# Reading a Nanobody Interface on a DUF493 Domain

The target is a DUF493 domain-containing protein from Sphingobacteriaceae, a family named for a domain of unknown function. The binder is a nanobody of 118 residues, and both chains are numbered sequentially as shown.

Target sequence: MEDQNKIINFQNLDDGLDKGKDFYVTFKEKLEQVQAFPGKYNFKFIVKNQEGRIEDLKTIFPEDTIQKNESKNGSYVSVTILKEVKDADEVVAYYKKAGTIEGIMML

Starting binder sequence: QVQLVETGGGLVQPGGSLKLSCAASGSISLFTAVGWYRQAPGKQRELVATMDFNGEEISEDSVKGRFTISRDNAKNTVYLQMNSLKPEDTAVYYCNAIIPLLNGLQYWGQGTQVTVSS

A model of the two together, with the target as the first chain:
Amino acid sequence: MEDQNKIINFQNLDDGLDKGKDFYVTFKEKLEQVQAFPGKYNFKFIVKNQEGRIEDLKTIFPEDTIQKNESKNGSYVSVTILKEVKDADEVVAYYKKAGTIEGIMML
Amino acid sequence: QVQLVETGGGLVQPGGSLKLSCAASGSISLFTAVGWYRQAPGKQRELVATMDFNGEEISEDSVKGRFTISRDNAKNTVYLQMNSLKPEDTAVYYCNAIIPLLNGLQYWGQGTQVTVSS
């Protein structure tokens, strides 16, 4: 407990929520309150600095430019994908697809 | 707006421990990803450890098993516990927050110096 840090100001965002189900439902609702759709959304990820991981992202985002951010010496690569999305459901759908990539971090 | 302030750096002998703190001020949205990066003189900033907005963690191979990221929601604070410190850990350590609900807006602290020297 004390060595696990909970999400800032929202440590209990899983409290009273089913894991996985309510997380993205709550995310969608909050996103709709702060952003209009259609609109551009910045997807940011960290993946292992290995062949195959960037290709997995390209499979999910085949029409989008994947910008790699600095991690030349590290074990991980930060990426940014700026994508026009129709609604918050689409954003959530892409996060769920990306979640199938082993070791992916969603930022 | 979010401001991040790192504290807890200092001079420590090899094998020692430090705990860095990163206090967040201002409104932090739900689903914030947080992390620690470091930059040694003349080198590029590198990832040390991060906790994504789902609560999953990674750390750079060179610090795995020695450094642990954590957060305290009640205090709006992110921590980096650093154990078994080595001279190569000497760097300025930066706190980072990325807020998906603000279109991935990224915030950095000013940094805190960690010096590991015999």
């Amino acid at each position: 407990m004390e060595d696990q840090n909970k999400i800032i100001n929202f440590q209990n965002l899983d409290d009273g929520l089913d894991k996985g189900k309510d997380f993205y439902v709550t995310f969608k609702e909050k996103l709709e309150q702060v952003q209009a759709f259609p609109g551009k959304y910045n997807f940011k990820f960290i993946v292992k600095n290995q062949e195959g991981r960037i290709e997995d992202l390209k499979t999910i985002f085949p029409e989008d430019t994947i910008q790699k951010n600095e991690s030349k010496n590290g074990s991980y690569v930060s990426v940014t994908i700026l994508k026009e999305v129709k609604d918050a459901d689409e954003v959530v759908a892409y996060y769920k697809k990306a979640g199938t990539i082993e070791g992916i971090m969603m930022l | 707006q979010v401001q991040l302030v790192e504290t807890g750096g200092g001079l420590v002998q090899p094998g020692g421990s430090l705990k860095l703190s990163c206090a967040a001020s201002g409104s932090i949205s739900l689903f914030t990803a947080v992390g620690w990066y470091r930059q040694a003189p003349g080198k590029q900033r590198e990832l040390v450890a991060t906790m994504d907005f789902n609560g999953e963690e990674i750390s750079e191979d060179s610090v795995k098993g020695r450094f642990t990221i954590s957060r305290d929601n009640a205090k709006n604070t992110v921590y980096l516990q650093m154990n078994s410190l080595k001279p190569e850990d000497t760097a300025v350590y930066y706190c980072n927050a990325i807020i998906p609900l603000l279109n991935g807006l990224q915030y950095w602290g000013q940094g805190t110096q960690v010096t590991v020297s015999s």

The site combines three surfaces of the target. A helix offers F23, F27, K30 and L31, with Y95 from another helix close by. Strand residues K40 to N42, K44, I46 and Y76 add backbone and mixed side chains. The end of the chain, I104 to L107, is a greasy loop with exposed backbone.

In the starting model, the binder's F31 and L101 sit on the helix, A33 and I98 touch L107, and D52 and F53 hold the M106 region. Binder I58 lies against I46, Y76 and M105, while N103 meets N42.

Nobody has made or tested any of these binders: the structures and the binding effects alike are computed. Each variant is compared with the reference, meaning the best design so far, which at first is the starting binder.

## 1. A33M + D52I + P100R

The variant A33M+D52I+P100R underperforms the reference in silico by a large margin, so the reference stays. In the reference, A33 touches target L107, D52 contacts M105 and M106 and hydrogen-bonds to the backbone of M106, and P100 rests on F27. With the mutations, the model no longer places these residues with confidence, so there are no new contacts to read. One plausible factor is that isoleucine at 52 cannot make the hydrogen bond that aspartate made. The three mutations arrive together, so the blame cannot be divided.

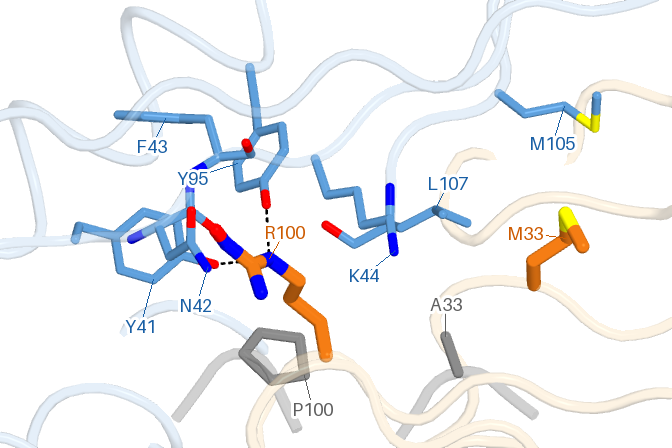
Close-up of P100R and A33M, with the old side chains gray, the new ones orange and the target's residues, including Y41, K44 and L107, blue. Only one of the repeated predictions is pictured each time, with dashes for its possible hydrogen bonds; the description keeps to bonds found in a majority of the models.

## 2. E56K

The single mutation E56K, in CDR2, outperforms the reference in silico and becomes the new reference. Before, E56 only grazes target M105. After, K56 lies against M105 and its side chain hydrogen-bonds to the backbone of I104. The likely reason is that a long, polar-tipped side chain can use both the greasy surface and the exposed backbone of this loop. Because nothing else changes, the predicted gain belongs to this mutation.

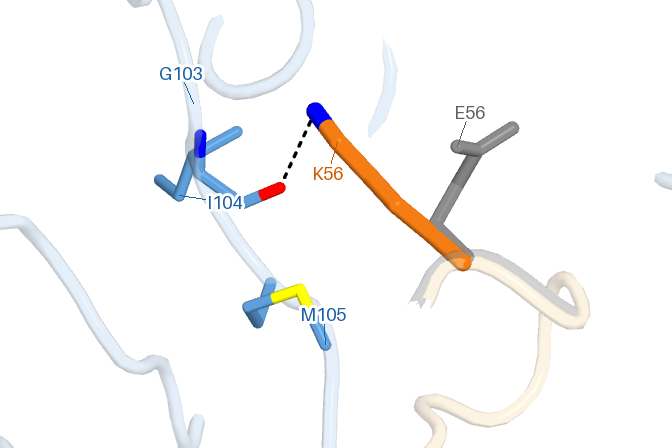
Close-up of E56K with target residues G103, I104 and M105.

## 3. F53Y + N54S + L101V

Built on E56K, the variant F53Y+N54S+L101V is computed to be unfavorable, and the reference is kept. The reference F53 contacts target F23, Y95, M106 and L107, and its backbone pairs with that of M106. Y53 keeps only F23. N54 had touched F23, but S54 has no steady contact, and V101 loses the L31 part of L101's helix contact. The pose also shifts, costing D52 its contacts with M106. Smaller side chains at 54 and 101 probably cover less of the helix, though the three effects cannot be separated.

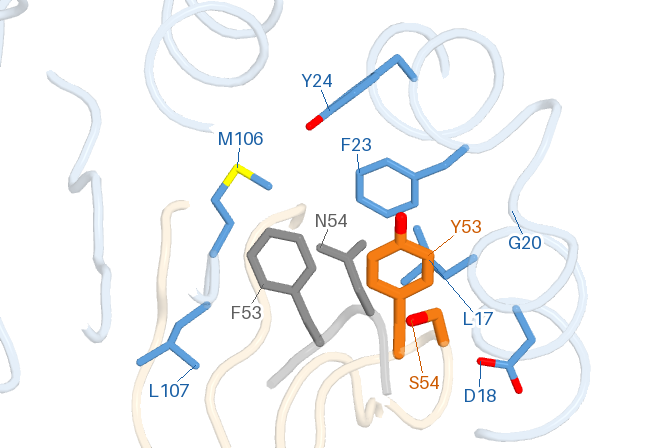
Close-up of F53Y and N54S with target residues including F23, Y24, M106 and L107.

## 4. E57I

For E57I alone, the predicted effect is strongly negative, and the reference does not change. Residue 57, in CDR2, makes only marginal contact with target M105 both before and after, so its own contacts do not explain the drop. The differences lie in its neighbors. As the pose shifts, F53 loses its backbone pairing with M106, K56 loses its packing against M105, and E60 loses its hydrogen bond to the backbone of S75. The harm therefore seems to be indirect.

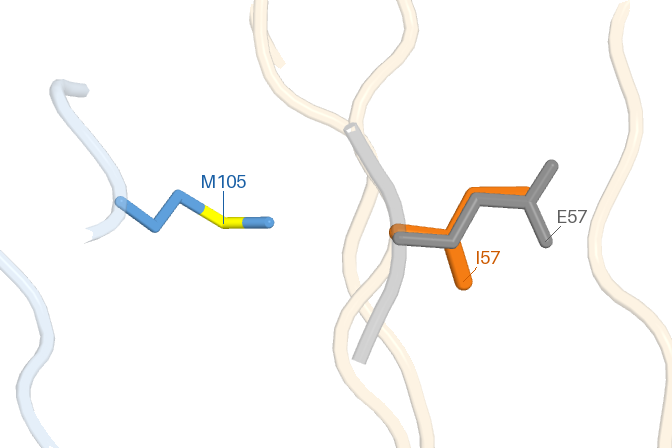
Close-up of E57I with target residue M105.

## 5. F53H

The variant F53H underperforms in silico, again by a large margin, and is not carried forward. H53 still touches target F23 and M106, but the contacts with Y95 and L107 disappear, as does the backbone pairing with M106. The pose moves too, and F31 loses its contacts with F23, T26 and F27. Histidine is smaller and more polar than phenylalanine, which probably suits this greasy pocket less well. Here the mutation stands alone, so the predicted loss can be traced to position 53.

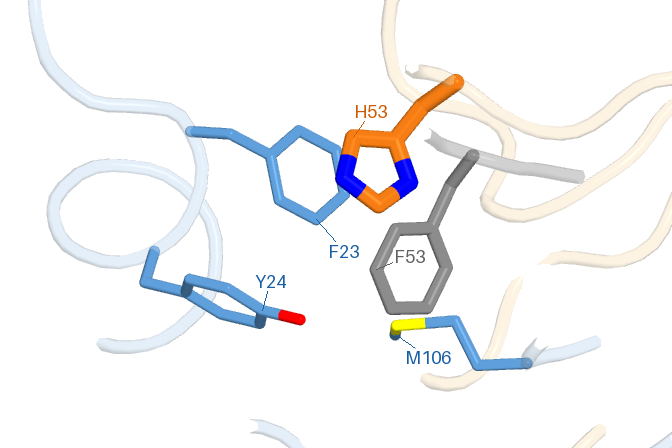
Close-up of F53H, the old binder laid onto the new pose, with target residues F23, Y24 and M106.

## 6. F31Y + E57I + I58L

The variant F31Y+E57I+I58L outperforms the reference in silico, and all three mutations are carried forward. Y31 keeps the contacts with target F23, T26 and F27, and its side chain adds hydrogen bonds to the backbone of F23 and F27. L58 touches the same I46, Y76 and M105 as I58 did, and I57 remains marginal. E60 exchanges its hydrogen bonds at S75 for one to N73.

The hydroxyl that tyrosine adds to the aromatic ring is a likely contributor. E57I was strongly unfavorable alone on this same reference, so its companions appear to compensate for it, but no variant shows which one does so.

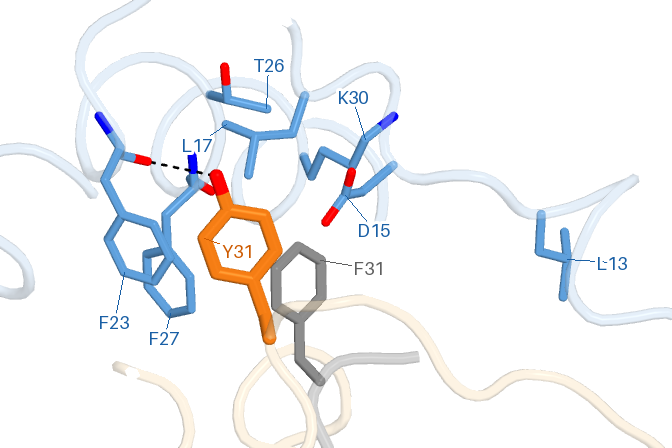
Close-up of F31Y with target residues including D15, F23, T26 and F27.

## 7. L30D + L58I + N103G

With L30D+L58I+N103G, the predicted effect is strongly negative, and the reference stands. L30 contacts target D15 and L17, and its backbone hydrogen-bonds to D15; D30 keeps no steady contact. I58 touches the same three residues as L58. G103 has lost the side chain that bonded to the backbone of N42, although its own backbone now hydrogen-bonds to N42. A reasonable inference is that a negative charge at 30 is unwelcome near D15, but the variant does not isolate it.

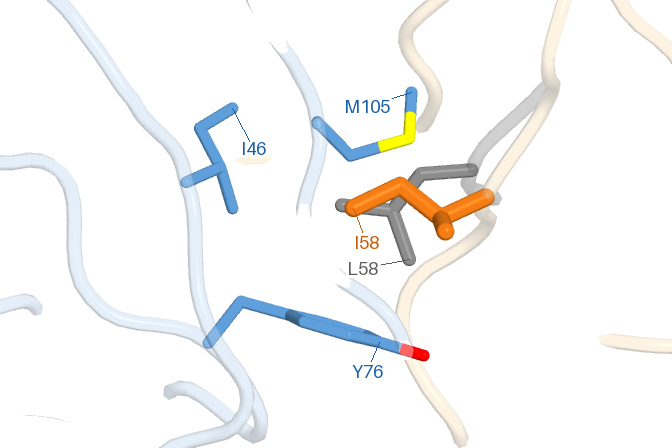
Close-up of L58I with target residues I46, Y76 and M105.

## 8. I28W + F53Y + L105M

The variant I28W+F53Y+L105M is computed to be highly unfavorable, leaving the reference as it was. W28 makes only slight contact with target D14, much as I28 did with F10, and residue 105 has no steady contact in either form. The clearest local change is at 53, where tyrosine keeps F23 and M106 but loses Y95, L107 and the backbone pairing with M106. Tyrosine's added polar group may fit poorly among these mostly greasy neighbors. Even so, F53Y has been seen only in company, here and in variant 3.

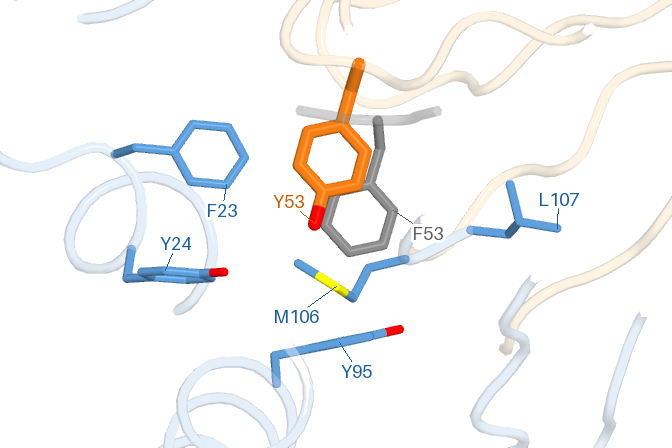
Close-up of F53Y with target residues F23, Y24, Y95, M106 and L107.

## 9. G26Y + N54E + L105S

The variant G26Y+N54E+L105S has a positive predicted effect and becomes the reference. Neither residue 26 nor residue 105 has steady target contact before or after. At 54, asparagine touched only target F23, whereas E54 reaches F23, Y24 and M106 and hydrogen-bonds to Y24. Glutamate's longer side chain plausibly explains that extra reach. P100 also gains contact with L107 as the pose shifts. The contacts point toward N54E, but the gain belongs to the set until each mutation is tried alone.

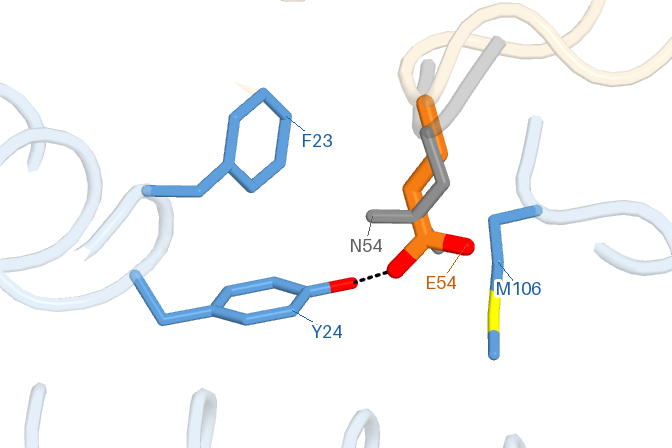
Close-up of N54E with target residues F23, Y24 and M106.

## 10. Y31T

Alone on the new reference, Y31T underperforms in silico, and Y31 is retained. Y31 covers target F23, T26, F27 and K30, and its side chain hydrogen-bonds to the backbone of F23. T31 touches only L17 and F23 and makes no such bond. E54 also loses its packing against Y24. Threonine has a hydroxyl but no aromatic ring and much less surface, so the hydroxyl by itself does not seem to be enough.

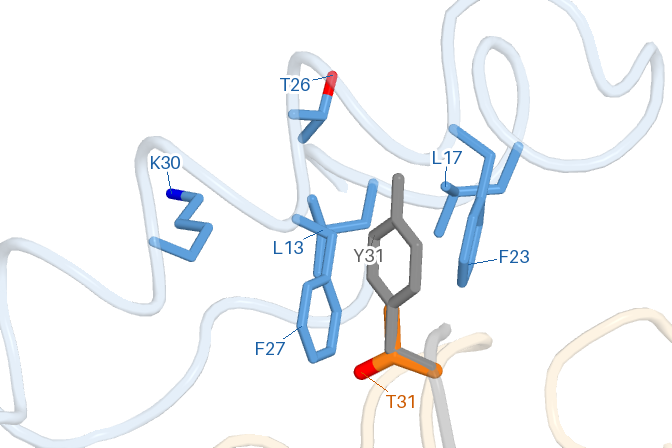
Close-up of Y31T with target residues including L17, F23, F27 and K30.

## 11. I98T

The mutation I98T, in CDR3, is computed to be close to neutral, and the reference is left unchanged. Both I98 and T98 rest against target L107. Around them, L47 gains contact with Y76, E60 gains a hydrogen bond to S75, and Q106 gains contact with K44. These additions bring no clear predicted benefit. Threonine is similar in size to isoleucine though more polar, which may be why position 98 tolerates it.

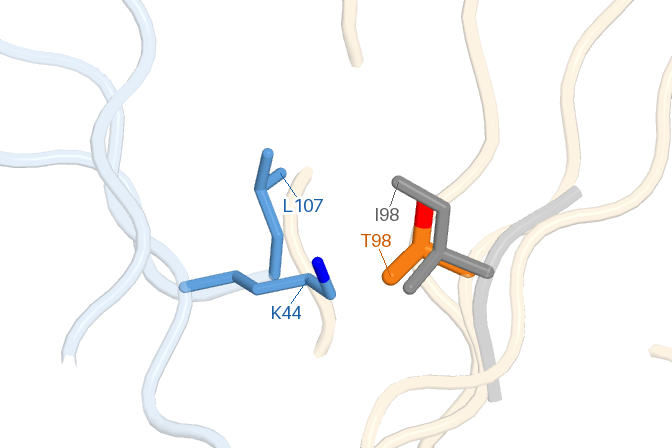
Close-up of I98T with target residues K44 and L107.

## 12. D52L + S59L + Y107E

The variant D52L+S59L+Y107E falls far below the reference in silico and is dropped. D52 had contacted target M105 and M106 and hydrogen-bonded to the backbone of M106; S59 had only grazed Y76, and Y107 had no steady contact. The new model is too uncertain to assign contacts. Leucine cannot replace aspartate's hydrogen bond, which may matter, but the other two mutations could also contribute.

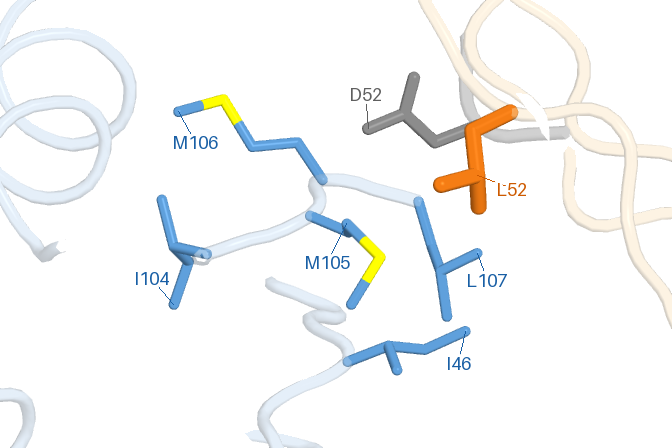
Close-up of D52L with target residues I46, I104, M105, M106 and L107.

## 13. D52E + P100G + L102P

For D52E+P100G+L102P, the predicted effect is strongly negative, and the reference remains. In the reference, P100 touches target F27 and L107 while its backbone hydrogen-bonds to Y41, and L102 has no steady contact. Once more the mutated residues cannot be placed reliably. D52E keeps the charge but lengthens the side chain, so charge alone may not satisfy position 52. Glycine and proline also alter loop flexibility, and the causes remain tangled.

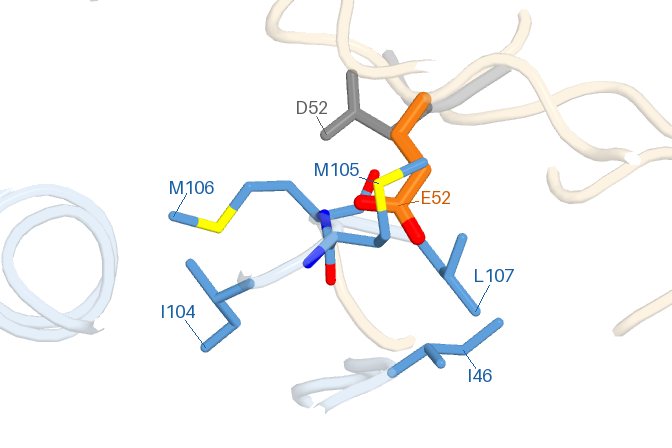
Close-up of D52E, laid onto the earlier design's pose, with target residues I46, I104, M105, M106 and L107.

## 14. A33D

The single mutation A33D is computed to be very unfavorable, so A33 stays. This small CDR1 residue sits against target L107, and with aspartate there the model loses confidence in the pose. The likely reason is simple: a negative charge is costly beside a greasy leucine. Unlike A33M in the first variant, this mutation is isolated.

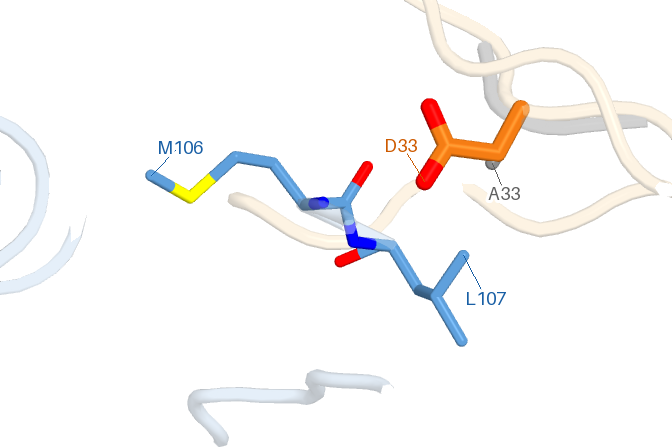
Close-up of A33D, laid onto the earlier design's pose, with target residues M106 and L107.

## 15. S27W

The mutation S27W performs about as well as the reference in silico and is not adopted. S27 lightly touches target Q11; W27 lightly touches D14 and G16 instead, and the pose shifts somewhat. A large aromatic side chain gains little here, presumably because it finds no substantial surface to cover.

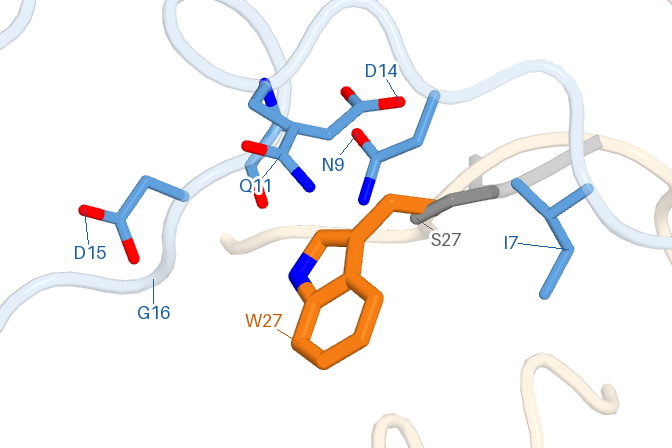
Close-up of S27W with target residues including Q11, D14, D15 and G16.

## 16. Y31P + D52N + N103S

The variant Y31P+D52N+N103S underperforms in silico by a wide margin, and the reference holds. P31 leaves the helix contacts of Y31 and touches only target L13. N52 keeps the hydrogen bond to the backbone of M106 but loses its packing there. S103 retains a backbone hydrogen bond to N42, while its side chain now bonds to the backbone of K40. F53 also loses Y24 and Y95. Losing tyrosine's ring and hydroxyl probably hurts, but the shares are unknown.

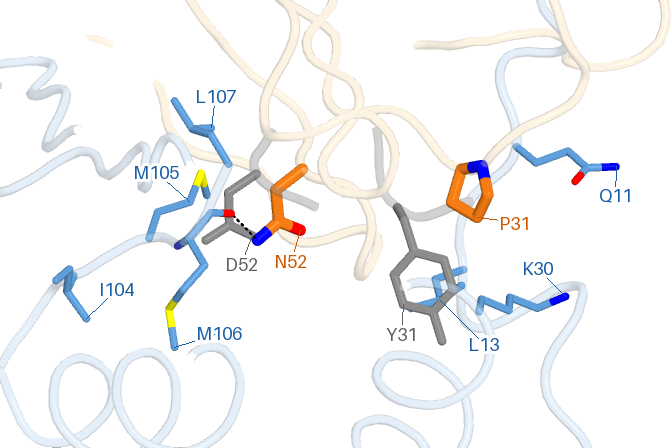
Close-up of Y31P and D52N with target residues including L13, K30, M105 and M106.

## The final design

The best design is the one reached with G26Y+N54E+L105S, which also carries E56K, F31Y, E57I and I58L. It is predicted to be far better than the starting binder.

Final binder sequence: QVQLVETGGGLVQPGGSLKLSCAASYSISLYTAVGWYRQAPGKQRELVATMDFEGKILSEDSVKGRFTISRDNAKNTVYLQMNSLKPEDTAVYYCNAIIPLLNGSQYWGQGTQVTVSS

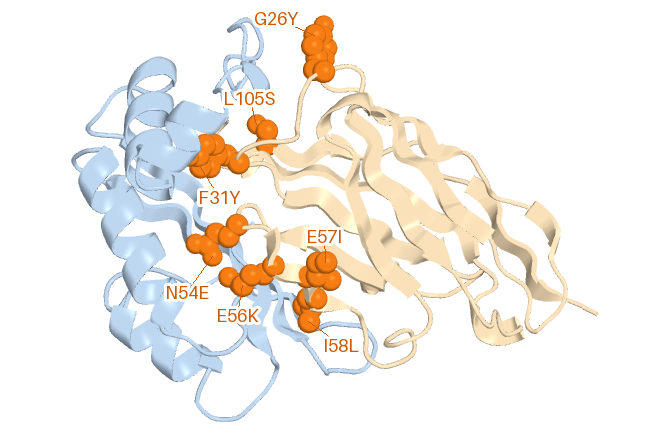
The whole final complex, with the target pale blue, the binder pale orange and the side chains that differ from the start shown as orange spheres.

## What this target wants from a binder

The predictions favor an aromatic side chain with a hydroxyl at binder position 31, against the target helix at F23 and F27. Threonine alone is worse there. Position 53 favors phenylalanine among F23, Y95, M106 and L107: histidine alone is much worse, and tyrosine appears only in losing combinations.

At the target's chain end, K56 is the best-supported gain, pairing with the backbone of I104. Position 33 should stay small and uncharged beside L107. Aspartate remains the safest choice at 52, since isoleucine, leucine, glutamate and asparagine all appear in losing sets, though none was tested alone. Glutamate at 54 looks useful near Y24, with the same reservation.

Leucine or isoleucine at 58 makes the same contacts with I46, Y76 and M105, and N103 is worth keeping opposite N42. Positions 27 and 98 look tolerant of the single changes tried. Avoid placing a charge against L107 or trimming the contacts on the helix, and treat position 57 with caution: isoleucine there is harmful alone, yet is carried within a winning set.